Side-chain replacements in a minibinder for a response regulator receiver protein

The target is a response regulator receiver protein from Ktedonobacter. Its site spans two helical stretches and a loop, with hydrophobic side chains bordered by polar and acidic ones.

Target sequence: MPKRVLVVEDEADIQTAVRTLLENSDYEVTSAENGLVALELLEQGLQPDILLLDLMTPSMSGYSLLYELHRRGISNTFSTIVMSGDVLTKQQIDLFGIKGFISKPFDIDELQAMIASV

Starting binder, 69 residues: SEEEEMRKIRIAIKVLLKPYAPKAIREALREVEEKGIKTVSDALKVIRKYMEKYAPERERRLREKYGLR

The binder's first helix lies against target Asp13, Thr16, Ala17, Pro105, Phe106, Asp107 and Ile108. Its third helix meets target Thr20, Leu21, Asn24, Ile108, Asp109 and Gln112. Every structure here is predicted, and every outcome is computed from the modelled interface rather than measured.

Q: Could you check whether V15W gives the target a stronger partner than the starting design?

A: No, a far weaker one is predicted. Binder Val15, in the first helix, rests against target Asp13 and Ala17. With tryptophan the binder has no reliable placement, probably because the double ring is too bulky for so close an approach.

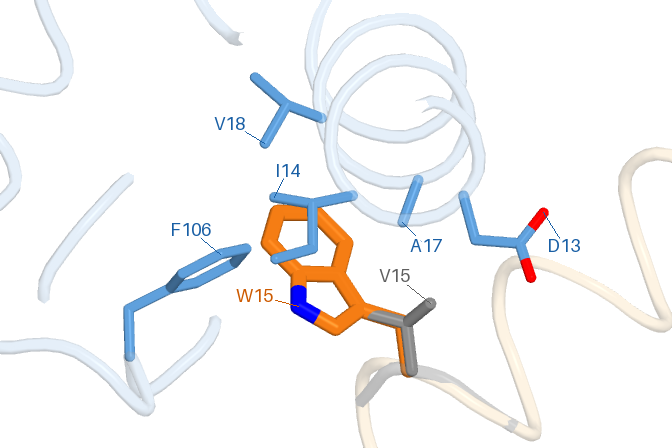
V15W laid onto the earlier pose, with the old side chain gray, the new one orange, and target residues including Asp13, Ala17 and Phe106 blue. In every panel, a dashed line is a polar contact in that particular model; the description keeps to bonds found in a majority of the models.

Q: Does the variant with I11K and Y66D show enhanced affinity over the starting design?

A: No, predicted affinity is greatly diminished. Binder Ile11 lies on target Asp13 and Thr16, while binder Tyr66 has no lasting contact. The variant's position is uncertain. Losing the branched hydrophobic side chain at 11 is a plausible cause, but the two replacements cannot be separated.

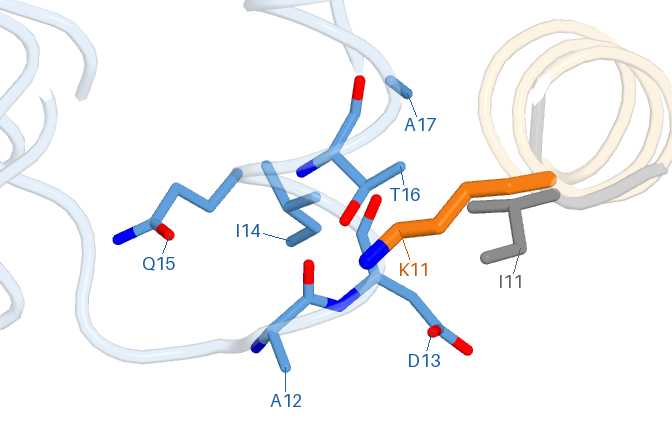
I11K laid onto the earlier pose, near target Asp13, Thr16 and Ala17.

Q: True or false: L16M with R48N would boost the binder's affinity for the target.

A: False; predicted affinity goes down. Binder Leu16 sits against target Phe106 and Ile108, and binder Arg48 forms a salt bridge with target Asp109 and a hydrogen bond to Gln112. The variant finds no dependable pose. Short, neutral asparagine cannot keep a salt bridge, though methionine may also contribute to the loss.

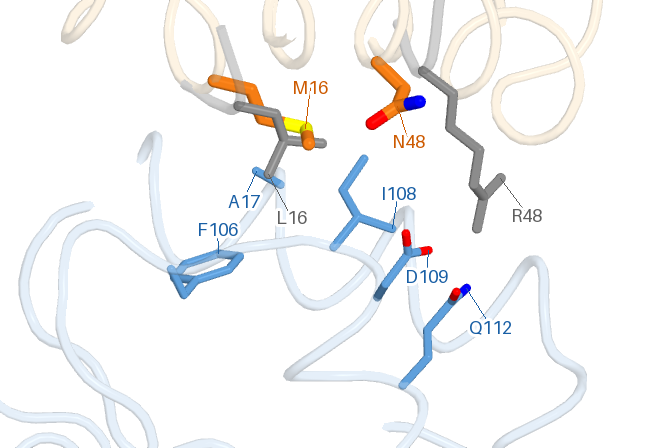
L16M and R48N laid onto the earlier pose, with target Phe106, Ile108, Asp109 and Gln112.

Q: Is the V40I variant worse at binding than the starting design?

A: Yes, it is predicted to be worse. Binder Val40, in the third helix, fits against target Thr20 and Asn24. One extra carbon leaves the binding arrangement in doubt, which suggests there is little spare room here.

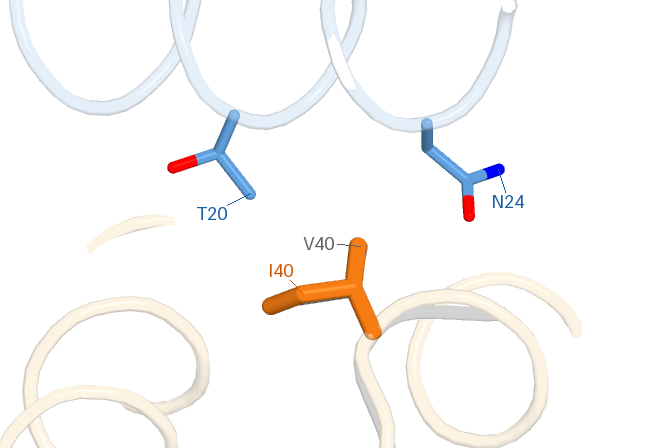
V40I beside target Thr20 and Asn24.

Q: Do S41H and R48Y together give the target a stronger partner?

A: No, a weaker one in the prediction. Binder Ser41 only grazes target Asn24, whereas binder Arg48 bonds to target Asp109 and Gln112. The variant cannot be placed with confidence. Tyrosine lacks arginine's positive charge, a likely cost, but histidine's share is unknown.

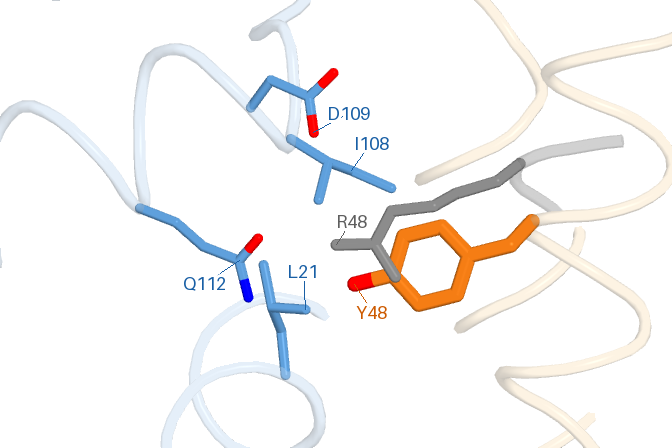
R48Y with target Leu21, Ile108, Asp109 and Gln112.

Q: Does the variant with L44I and G67R show enhanced affinity over the starting design?

A: Yes, predicted affinity is enhanced, and this becomes the best design so far. Binder Ile44 meets target Leu21 and Asn24, just as leucine does. Binder position 67, in a loop, has no steady contact as glycine or arginine. The contacts do not explain the gain, and both replacements carry forward.

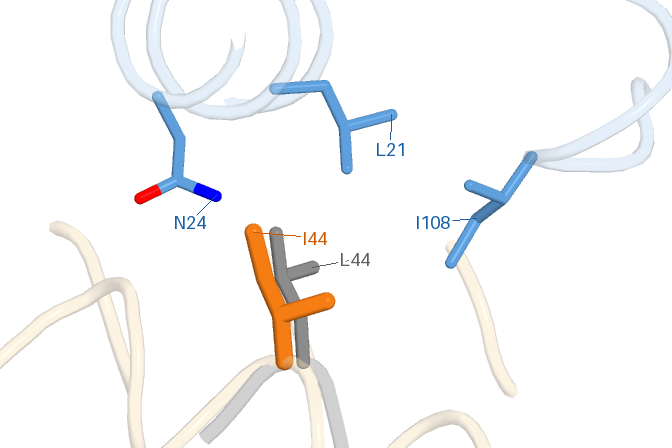
L44I with target Leu21, Asn24 and Ile108.

Q: True or false: adding I11L and P19R would boost affinity.

A: False; computed affinity falls sharply. Binder Ile11 covers target Asp13 and Thr16, and binder Pro19 leans on target Pro105. No clear pose survives the change. Leucine branches differently, and arginine puts a long charged chain in place of a compact ring, so either could spoil the fit.

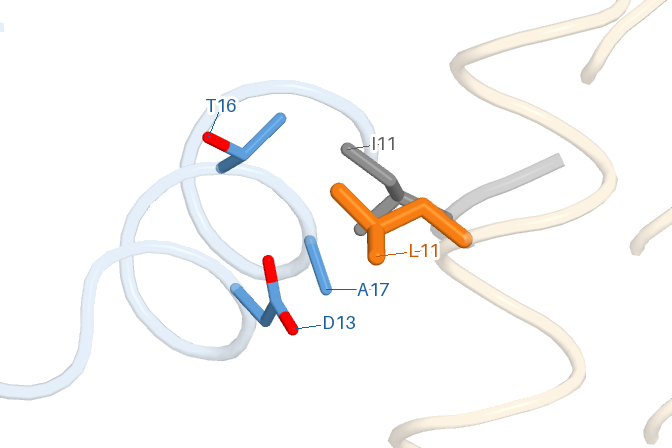
I11L beside target Asp13, Thr16 and Ala17.

Q: Is the E52R variant worse at binding than the best design so far?

A: No, it is predicted to be better, and E52R is kept. Binder Glu52, in the third helix, makes no steady contact, while arginine just reaches target Asp109. With so light a touch, the benefit probably comes from exchanging a negative charge for a positive one near an acidic patch.

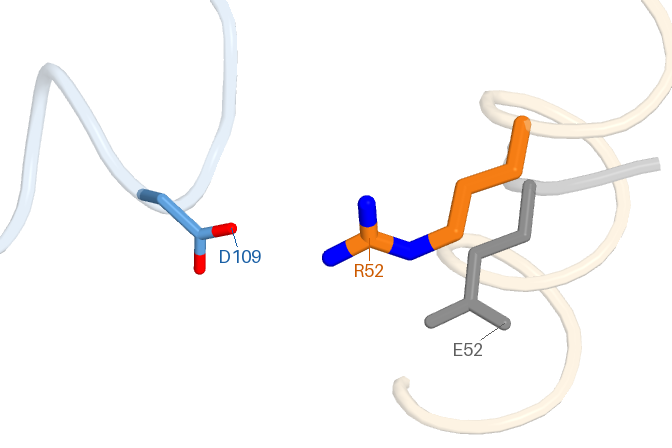
E52R near target Asp109.

Q: Can you tell whether R48V with R61N gives the target a stronger partner?

A: The predicted partner is far weaker. Binder Arg48 lies along target Ile108 while bonding to Asp109 and Gln112, and valine retains only a faint contact with Ile108. Binder position 61 stays off the interface before and after. That points to the loss of Arg48, although the trial does not isolate it.

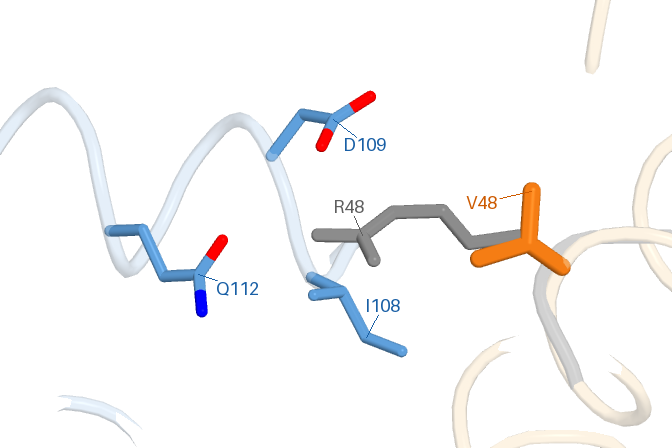
R48V with target Ile108, Asp109 and Gln112.

Q: Does the A12L variant show enhanced affinity over the best design so far?

A: Yes, modelled affinity is enhanced, and A12L is kept. In the first helix, binder Ala12 scarcely reaches target Ala17, but leucine settles against target Ala17, Thr20 and Leu21, apparently filling unused space with hydrophobic surface. Binder Lys8 also gains contact with target Thr20, and binder Ser41 a hydrogen bond to target Asn24.

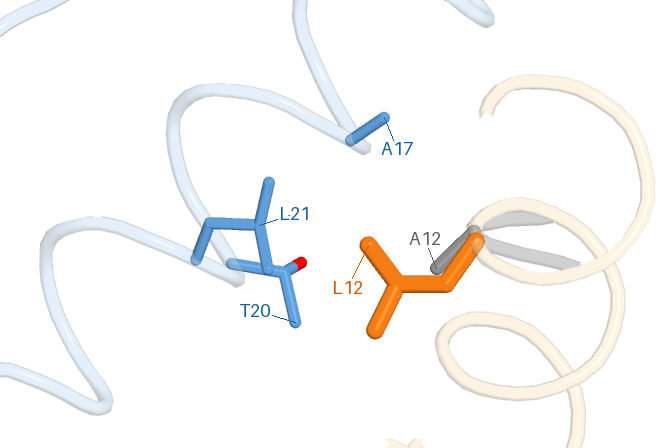
A12L with target Ala17, Thr20 and Leu21.

Q: True or false: L16K would boost the binder's affinity.

A: False; predicted affinity drops steeply. Binder Leu16 now touches target Leu21, Phe106 and Ile108, and with lysine the binder has no trustworthy placement. These nonpolar neighbors presumably offer nothing to compensate for burying a charge.

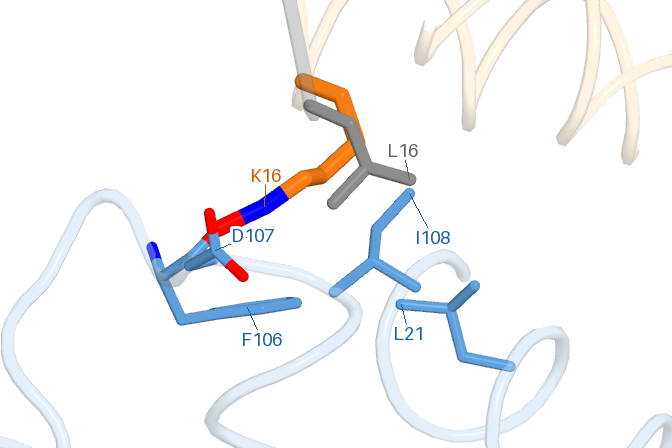
L16K with target Leu21, Phe106, Asp107 and Ile108.

Q: Is the I47E variant worse at binding than the best design so far?

A: Yes, far worse by prediction. Either side chain at this third-helix position only brushes target Ile108. Elsewhere, binder Ile44, Leu62 and Tyr66 gain contacts with target Ile108, Asp107 and Glu110, respectively. Meanwhile binder Lys8 and Leu12 lose target Thr20, and binder Leu16 loses target Leu21. Glutamate likely suits neither the hydrophobic Ile108 nor the acids flanking it.

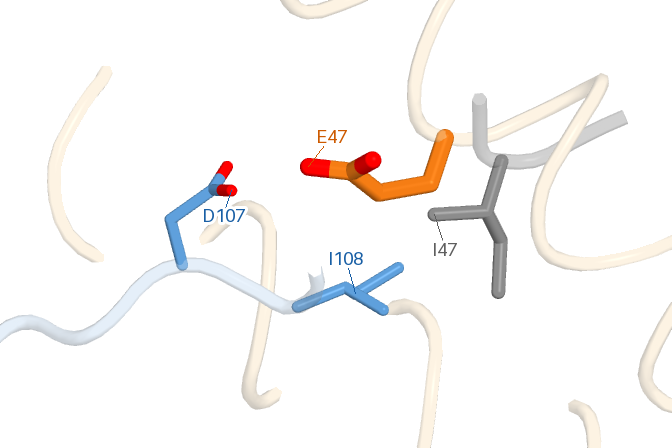
I47E beside target Asp107 and Ile108.

Q: Would you check whether I44L gives the target a stronger partner?

A: No, an equivalent one is predicted, so Ile44 stays. Both side chains meet target Leu21, although with leucine, binder Arg48 loses its contact with target Ile108. This reversal hints that G67R mattered in the earlier pair, but the binder has changed since then.

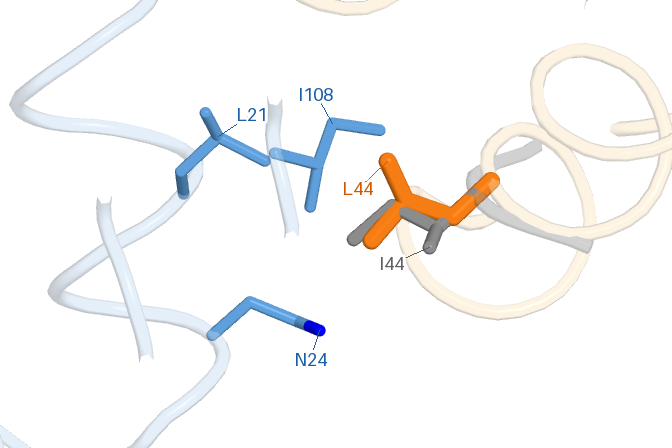
I44L with target Leu21, Asn24 and Ile108.

Q: Does the P56R variant show enhanced affinity?

A: No, computed affinity is comparable, and the replacement is set aside. Neither proline nor arginine at this point in the binder's third helix holds a contact with the target, so the added charge seems to have no partner.

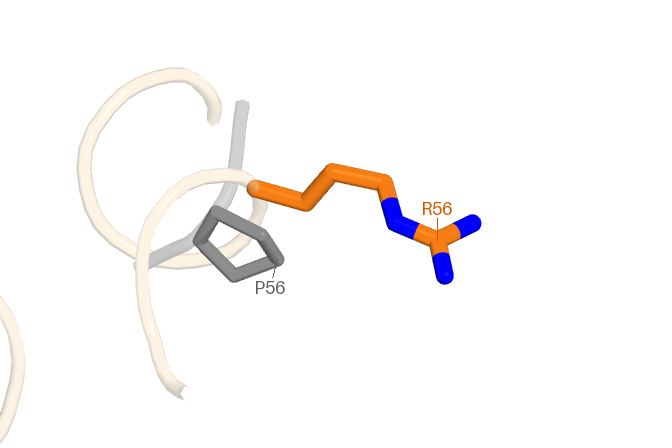
P56R, with the old binder laid onto the new pose and no target residue close enough to draw.

Q: True or false: A55K would boost affinity for the target.

A: False; predicted affinity stays level, and binder Ala55 remains. This third-helix position engages the target with neither side chain. Positive charge apparently needs the right location to help.

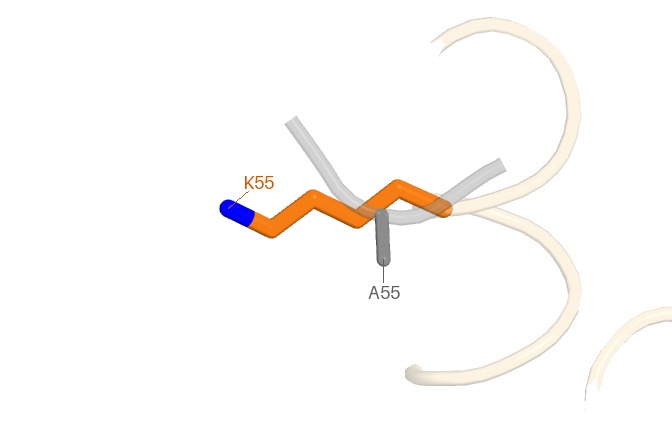
A55K, with no target residue near enough to show.

Q: Is the Y66F variant worse at binding than the best design so far?

A: No, they are predicted to be comparable, and binder Tyr66 is retained. Phenylalanine removes only a hydroxyl group, and neither ring makes a persistent contact with the target.

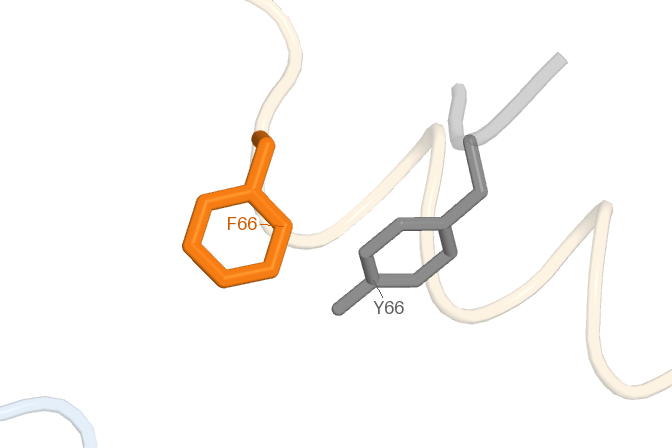
Y66F, with the old binder laid onto the new pose and no target residue within drawing range.

Q: Does K14G give the target a stronger partner?

A: No, a far weaker one is expected. Neither lysine nor glycine at binder position 14 has a steady target contact, yet the pose shifts. Direct contacts do not account for the loss. Glycine favors flexibility and may loosen the first helix, which presents binder Ile11, Leu12 and Val15.

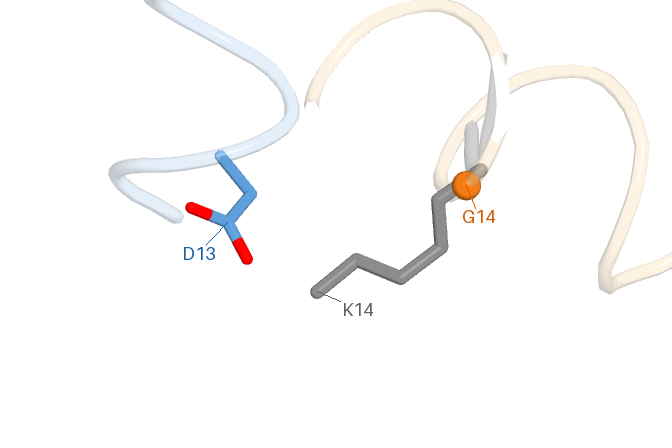
K14G near target Asp13.

Q: Does the variant with L16A and P56R show enhanced affinity over the best design so far?

A: Yes, predicted affinity is enhanced, and both are kept. Binder Leu16 contacts target Leu21, Phe106 and Ile108, whereas alanine only skims Ile108, and binder position 56 remains out of contact. Binder Leu12 also loses target Thr20 and Leu21, and binder Arg48 loses target Ile108. Since P56R alone makes little difference, L16A is the likely contributor, though lost contacts do not explain a gain. Perhaps a small, uncharged side chain lets the helices sit more comfortably on the target.

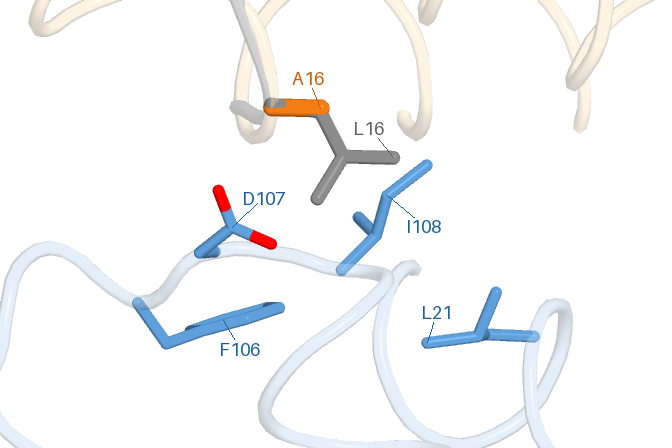
L16A with target Leu21, Phe106, Asp107 and Ile108.

This last variant is the best overall. It carries A12L, L16A, L44I, E52R, P56R and G67R, has a confidently modelled interface, and is predicted to bind far better than the starting design.

Final sequence: SEEEEMRKIRILIKVALKPYAPKAIREALREVEEKGIKTVSDAIKVIRKYMRKYARERERRLREKYRLR

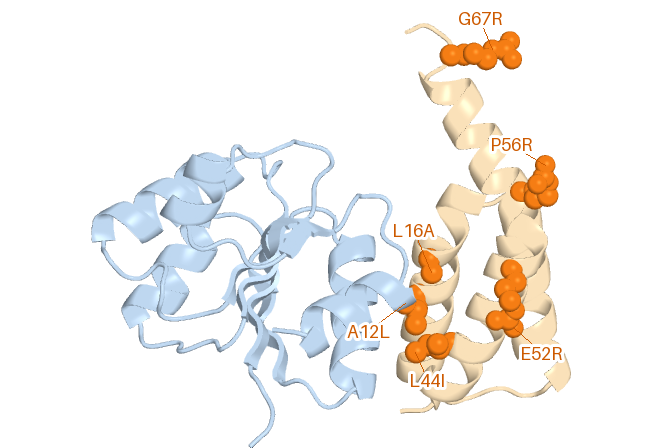
The whole final complex, with the target pale blue, the binder pale orange, and side chains that differ from the start as orange spheres.

What does this target want from a binder? The predictions favor closely fitted nonpolar side chains on two helices. On the first, binder Ile11 meets target Asp13 and Thr16, binder Leu12 meets target Ala17, and binder Pro19 meets target Pro105. Binder Val15 nestles among target Asp13, Ile14, Ala17 and Phe106. On the third, binder Val40 meets target Thr20 and Asn24, isoleucine or leucine at 44 covers target Leu21, and binder Ile47 and Met51 cover target Ile108. The preferred size depends on the position: leucine over alanine at 12, but apparently the reverse at 16.

Around this core, the predictions favor positive charge facing target Asp109, supplied by binder Arg48 and Arg52. Arg48 also bonds to target Gln112, and every variant lacking it fares worse, though each carries a second replacement. Binder Ser41 adds a hydrogen bond to target Asn24, and binder Lys8 rests on target Thr20.

The predictions argue against extra bulk at binder positions 15 and 40, lysine at 16, glutamate at 47 and glycine at 14, and less certainly against disturbing Ile11 or Pro19. The single replacements at 55, 56 and 66, away from the interface, leave predicted binding about the same.